# Reading the interface between a minibinder and a bacterial repressor

A methionine sits on a helix of our target, offering a flexible, nonpolar side chain on a surface that also carries lysines and an arginine. The target is a repressor protein from Enterobacterales, and facing it is a helical minibinder of 86 residues.

Here is the target: MPTSKYPNEIKINLNQCGKVAIEHLVKAYGFTTRQALADHLGVSKSTLANRYMKDKFPADWIIQCELATGVSLRWLSTSDDPMRLDARTQVVSSNKIKIIDAKLIDSNHILFDTTLLPCNVENISAVEYENSTNLIRQDVNEVNDSKWVVSISGLYSIRELTRPPNNRVMVESKSSKIECSIEVIGKMILTCK

And here is the starting binder: SPYSEAAGKELLRIYKEYKKNGQHDLAANMIMLVDLNAGPGPFDFDEDDVDGLSDDQRQMIEITRYYTSMMNKKDLKKLLKEIQNQ

In silico complex, binder last:
């Protein structure tokens, strides 16, 4: 059986559900009276009452409300989903950097869901390296045993580091561990292939 | 005014009757009209805005207009509060 091209597709009957939509508009704007909604929309009490009684879906007012308040179109139209699918509380924009031939190349930004991250992590960036996308944190002021984005004489890579007691770090390569001084860029949090 | 309180009780009784009879559209419309009458300034229907409404809707409008015209704003707001507690 063919599936919907748009898995979250809904259908709105424009000749019904106007009362529910108007009640959602009142709530979305934070009003306590229907008159406040009429005043905000710039329509008369008679116009609002007529629209309400005819029960016609007020698509124009719904669109205006979403653009003004950020309240979900899906919630406004159907009561489904949370009232707010607020990207500002769950999704953040971070810098995206590419490592190509051991050089950093600035790119656009990436959006990711912060609810998947442990703890309060600051200064998160995305690094694309060898066909994987890696989230790194840059708010770490002490190197520990982990994978890190590093620079060795201006050459950028992702390396496994270990910390000996004498203020130097061991860099693990495919064939050996070496002790060297390096510039540490950020600690690896998550890798997506 | 003693008329204001009595009108509010009668509108509440009519509201409950609509709900009991399954006439939920009329009940919701009455709440909307009471709410608009409770706000500042006068409220009157534009004559063009009643065209295309059912006979039951027009009757409900006239009943609501009659009783709300006898009510002060305090009692209108009290009625809305009582309806929300139903």
């Amino acid at each position: 059986m063919p599936t919907s091209k748009y898995p979250n597709e809904i259908k709105i009957n424009l000749n019904q559900c106007g009362k529910v939509a108007i009640e959602h508009l009142v709530k979305a704007y934070g009003f306590t009276t229907r008159q406040a909604l009429a005043d905000h929309l710039g329509v008369s009490k008679s116009t609002l009452a007529n629209r309400y009684m005819k029960d016609k879906f007020p698509a124009d007012w719904i669109i205006q409300c979403e653009l003004a308040t950020g309240v979900s179109l899906r919630w406004l139209s159907t009561s489904d989903d949370p009232m707010r699918l607020d990207a500002r509380t769950q999704v953040v924009s971070s810098n995206k950097i590419k490592i190509i031939d051991a050089k950093l190349i600035d790119s656009n930004h990436i959006l990711f869901d912060t609810t998947l991250l442990p703890c309060n992590v600051e200064n998160i960036s995305a690094v694309e390296y060898e066909n994987s996308t890696n989230l790194i944190r840059q708010d770490v002021n002490e190197v520990n045993d982990s994978k890190w984005v590093v620079s060795i004489s201006g050459l950028y890579s992702i390396r496994e580091l270990t910390r000996p007691p004498n203020n130097r770090v061991m860099v693990e390569s495919k064939s050996s561990k070496i002790e060297c001084s390096i510039e540490v860029i950020g600690k690896m949090i998550l890798t997506c292939k | 005014s003693p008329y204001s309180e009595a009108a509010g009780k009668e509108l509440l009784r009519i509201y409950k009757e609509y709900k009991k009879n399954g006439q939920h559209d009329l009940a919701a419309n009455m709440i909307m009209l009471v709410d608009l009458n409770a706000g500042p300034g006068p409220f009157d229907f534009d004559e063009d805005d009643v065209d295309g409404l059912s006979d039951d809707q027009r009757q409900m409008i006239e009943i609501t207009r009659y009783y709300t015209s006898m009510m002060n704003k305090k009692d209108l707001k009290k009625l809305l509060k009582e309806i929300q507690n139903q």

At the outset, the binder's second helix lies across target residues K19, R34 and M53. The loop that follows runs past the target's K45, S46 and N50, and the third helix returns to M53. Every structure and outcome here is a prediction, unsupported by experiment. We compare each mutant with the incumbent, the best design up to that point.

## The second helix beside target K19

We begin with N29W, and the predicted effect is strongly negative. The binder's asparagine hydrogen-bonds to target K19 and rests against target M53. With tryptophan, the model cannot place the binder reliably, so we have no new contacts to read. The large ring may simply not fit where a small amide does. We keep the starting design.

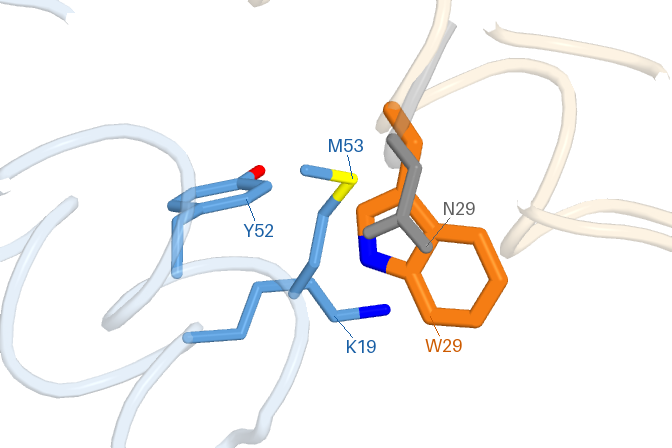
The N29W replacement, with the old side chain in gray, the new one in orange and target residues K19, Y52 and M53 in blue. Dashes in these pictures mark polar contacts in a single prediction; only those that persist from model to model count as bonds in the text.

## The loop along target K45, S46 and N50

D49Q outperforms the starting design in silico. The aspartate hydrogen-bonds to target S46 and touches both S46 and N50, whereas glutamine retains only the backbone hydrogen bond to N50. Its neighbors adjust: binder M32, F45 and V50 gain contacts with target A49, S46 and N50 respectively, while binder D46 and L53 lose some. The benefit may therefore come from how the loop settles. This mutant becomes the incumbent.

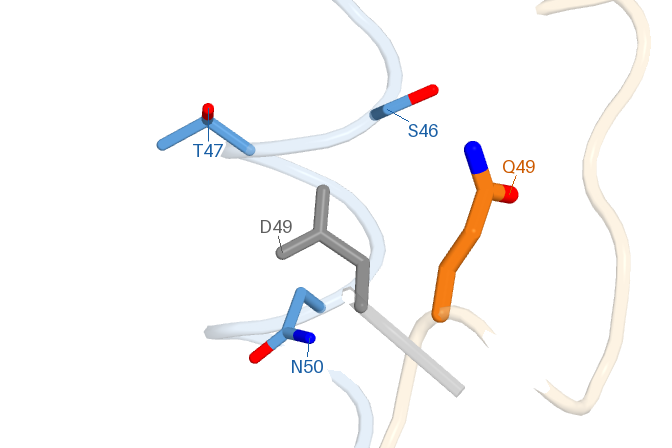
D49Q beside target S46, T47 and N50.

Next comes D48L, which is predicted to destabilize the complex severely. Binder D48 has no lasting contact with the target, and the mutant yields no trustworthy binding arrangement. The contacts leave this result unexplained, and the incumbent stands.

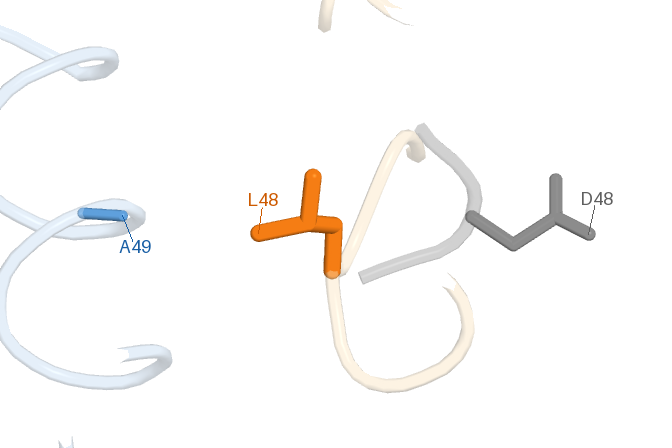
The D48L mutant laid onto the earlier design's pose, near target A49.

With P40S, the binder is predicted to bind far more weakly. Proline leans on target Q35, and its backbone hydrogen-bonds to target K45. Serine touches and hydrogen-bonds to both, which sounds attractive, although binder L36 loses its backbone bond to K45. Proline restricts backbone motion, so it plausibly holds the loop in a shape that added hydrogen bonds cannot make up for. It stays.

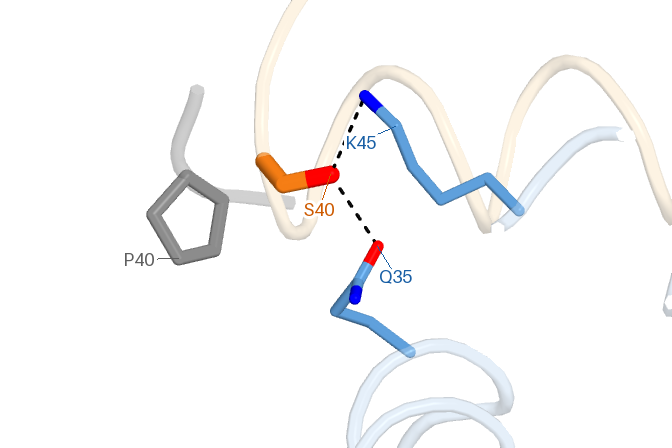
P40S with target Q35 and K45.

## The second helix opposite target R34

The I31D mutant is expected to be a stronger binder. Isoleucine only grazes target R34, while aspartate forms a salt bridge with it. Nearby, binder D35 gains contact with target T33, and binder G41 adds a backbone hydrogen bond to target K45. Pairing a carboxylate with the positively charged arginine is the likely benefit. The incumbent now carries I31D/D49Q.

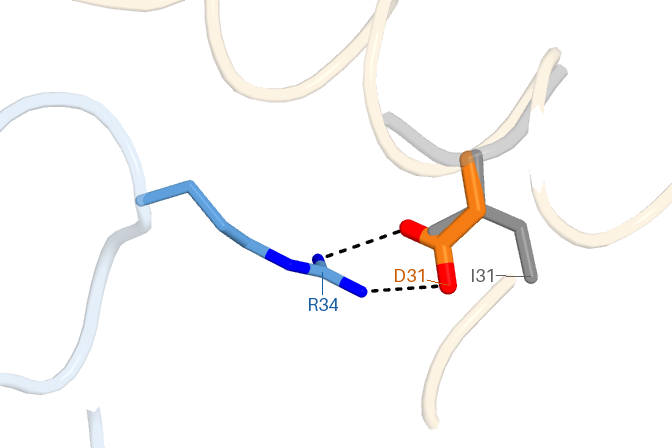
I31D facing target R34.

At the same position, D31N underperforms the incumbent in silico. Asparagine has nearly the shape of aspartate and still hydrogen-bonds to target R34, but the salt bridge disappears, along with those added contacts to target T33 and K45. Since aspartate fares better than both isoleucine and asparagine, we can infer that the charge itself matters. We keep D31.

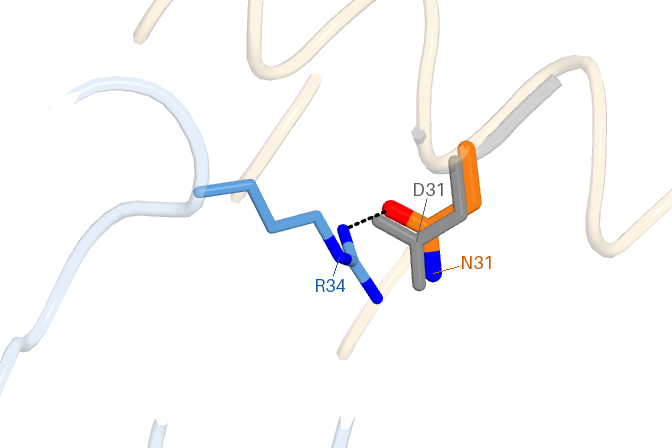
D31N next to target R34.

## Around target K19 and M53

For N29M, the predicted effect is negative. Methionine lies against target K19 and M53, but it gives up the hydrogen bond to the lysine, and binder A28 loses touch with K19 as well. Together with the tryptophan result, this suggests that the position suits a compact polar side chain better than a larger nonpolar one. Asparagine remains.

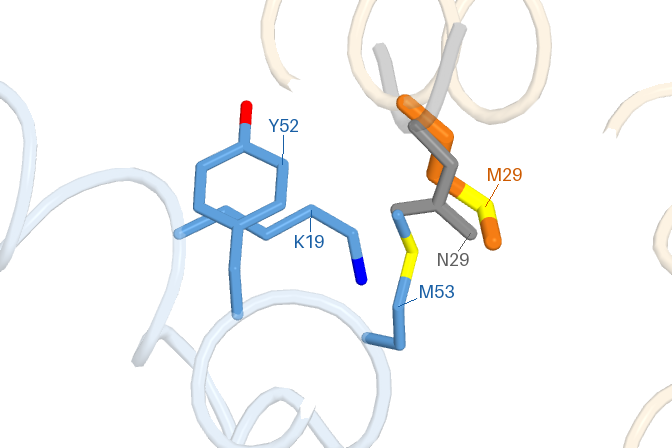
N29M among target K19, Y52 and M53.

L33W leaves predicted binding essentially unchanged. Leucine and tryptophan both rest on target M53, and the surrounding contacts show a mix of gains and losses. There seems to be room for a larger hydrophobic group here, with no reward for supplying it, so the incumbent keeps leucine.

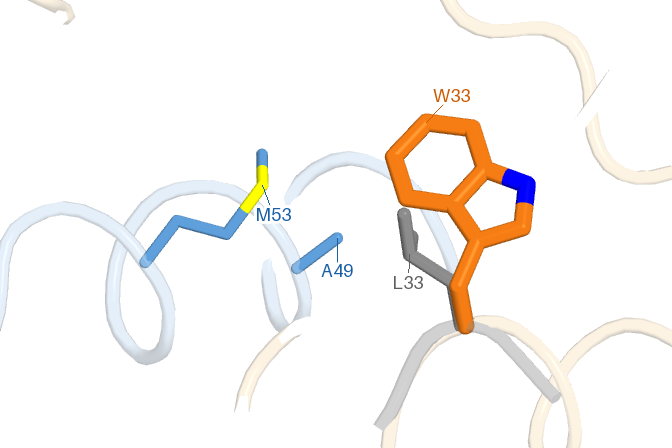
L33W beside target A49 and M53.

D25N performs about level with the incumbent in silico and is not carried forward. A salt bridge to target K19 becomes a hydrogen bond, and no other contact changes. Compare this with D31N: the chemical change is identical, yet here a neutral partner appears sufficient. The value of a salt bridge depends on where it sits.

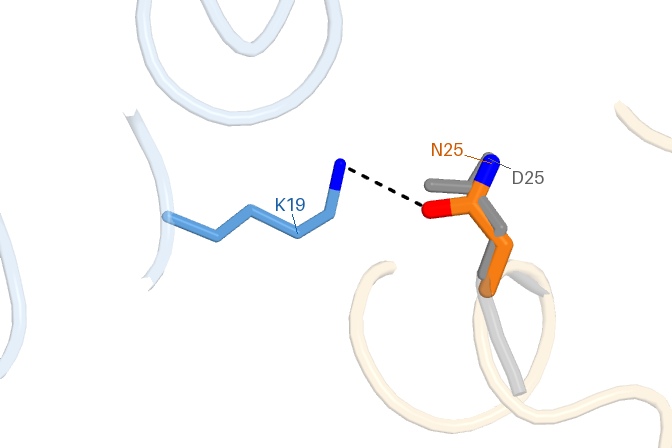
D25N with target K19.

In the binder's loop, F45L is predicted to destabilize the complex. Phenylalanine spans target S46, A49 and M53, while the smaller leucine misses A49. Binder F43 picks up contacts with S46 and A49, apparently without making good the loss. The broad ring probably covers this patch better, and we retain it.

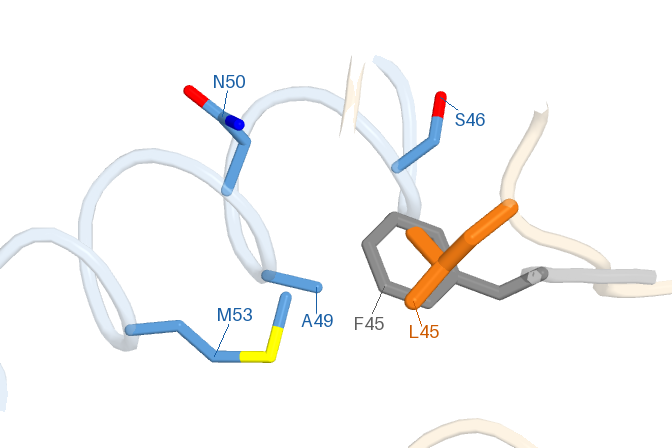
F45L against target S46, A49, N50 and M53.

Back on the second helix, L33I is expected to be a weaker binder. Leucine sits against target M53, which isoleucine scarcely reaches, and binder D35 and P40 lose their packing with target T33 and Q35. Isoleucine branches closer to the backbone. Because leucine and tryptophan both serve, reach and shape seem to count for more than hydrophobicity alone. The incumbent is unchanged.

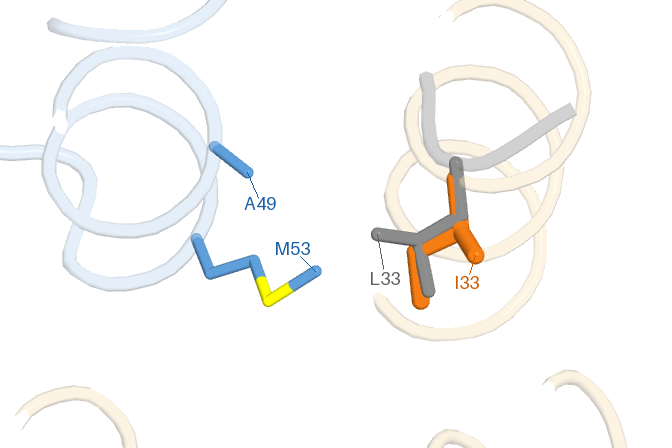
L33I near target A49 and M53.

Now we put D48L on the I31D/D49Q incumbent, and it is predicted to bind more tightly. Where aspartate had no stable partner, leucine meets target M53, a natural pairing of nonpolar side chains. Binder M32 also gains target A49 and M53, although binder L33 loses M53 and binder N29 loses its hydrogen bond to target K19. This mutant takes over as the incumbent.

Recall that the same replacement was strongly unfavorable earlier, in a background lacking only I31D. Perhaps the added salt bridge steadies the binder enough for leucine to find its partner, though the contacts cannot establish that.

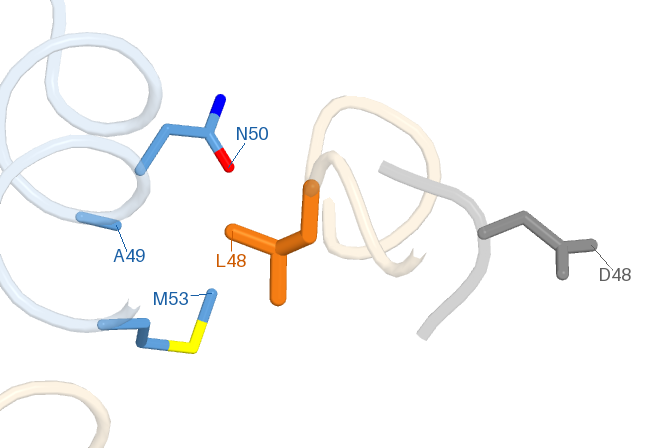
D48L near target A49, N50 and M53, with the old binder laid onto the new pose.

## The second helix from target T33 to Y52

D35N underperforms in silico by a wide margin. The binder's aspartate forms a salt bridge with target R34, hydrogen-bonds to the backbone of target R34 and Q35, and touches target T33. Asparagine merely rests against R34. A carboxylate can accept hydrogen bonds on both oxygens while pairing with a positive charge, and the amide apparently cannot fill that role. D35 stays.

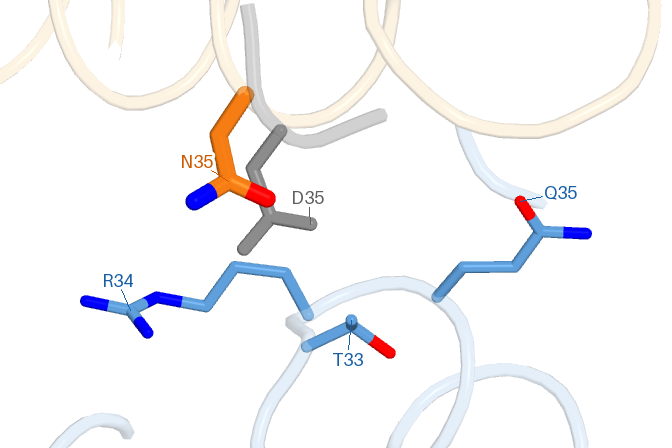
D35N with target T33, R34 and Q35.

The M32Q mutant is predicted to bind more weakly. Methionine stretches across target R34, A49, Y52 and M53. Glutamine occupies much the same place, trading M53 for target L48, and binder N29 regains its bond to target K19. The likely cost is putting a polar amide against largely nonpolar surfaces, so we keep methionine.

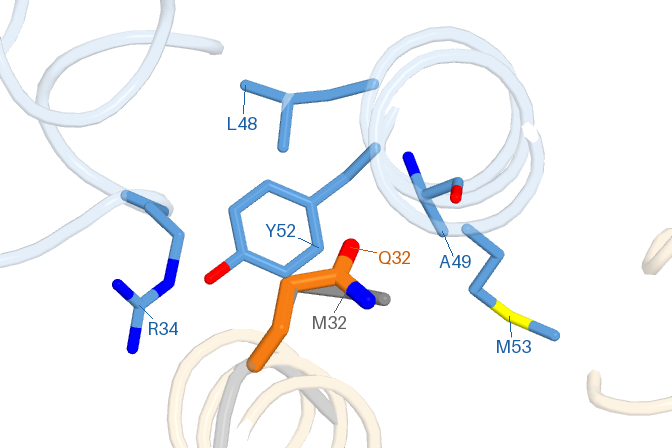
M32Q among target R34, L48, A49, Y52 and M53.

D35H has a large negative predicted effect. Histidine preserves the packing with target T33 and R34 and the hydrogen bond to the R34 backbone, but loses the salt bridge and the bond to target Q35. As with D35N, binder M32 also loses target A49 and M53. Both replacements point to a need for the carboxylate, and the incumbent holds.

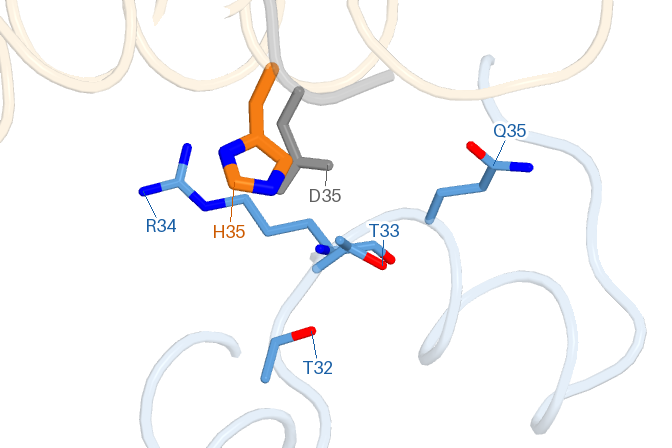
D35H beside target T32, T33, R34 and Q35.

## The whole interface

The best design of the series carries I31D/D48L/D49Q. It far outperforms the start in silico, and its interface is modelled with confidence.

Its sequence is: SPYSEAAGKELLRIYKEYKKNGQHDLAANMDMLVDLNAGPGPFDFDELQVDGLSDDQRQMIEITRYYTSMMNKKDLKKLLKEIQNQ

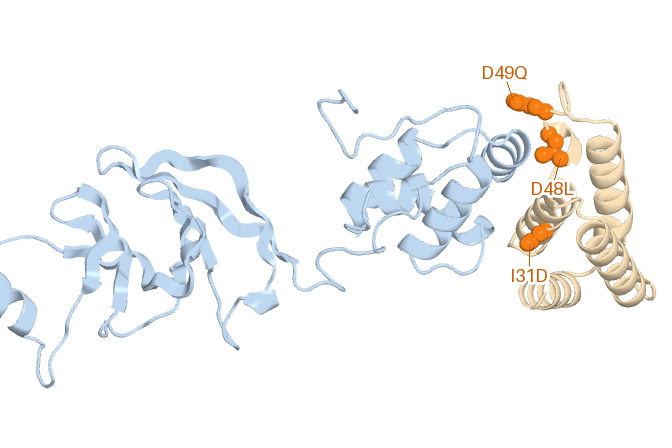
The final complex, with the target in pale blue, the binder in pale orange and the side chains that differ from the start as orange spheres.

So what does this target want? The predictions favor negative charge around target R34, supplied by aspartates at binder positions 31 and 35, with D35 also engaging the target's backbone. Around target A49 and M53, they favor nonpolar side chains: methionine at binder position 32, phenylalanine over leucine at 45 and, once D31 is present, leucine at 48. Elsewhere in the binder they prefer asparagine at 29, proline at 40 and glutamine over aspartate at 49.

In the backgrounds examined, binder position 25 tolerates losing its charge and position 33 tolerates tryptophan. The predictions argue against neutralizing either aspartate facing R34, putting a larger nonpolar residue at 29, placing an amide at 32, using isoleucine at 33 or exchanging the proline at 40 for serine.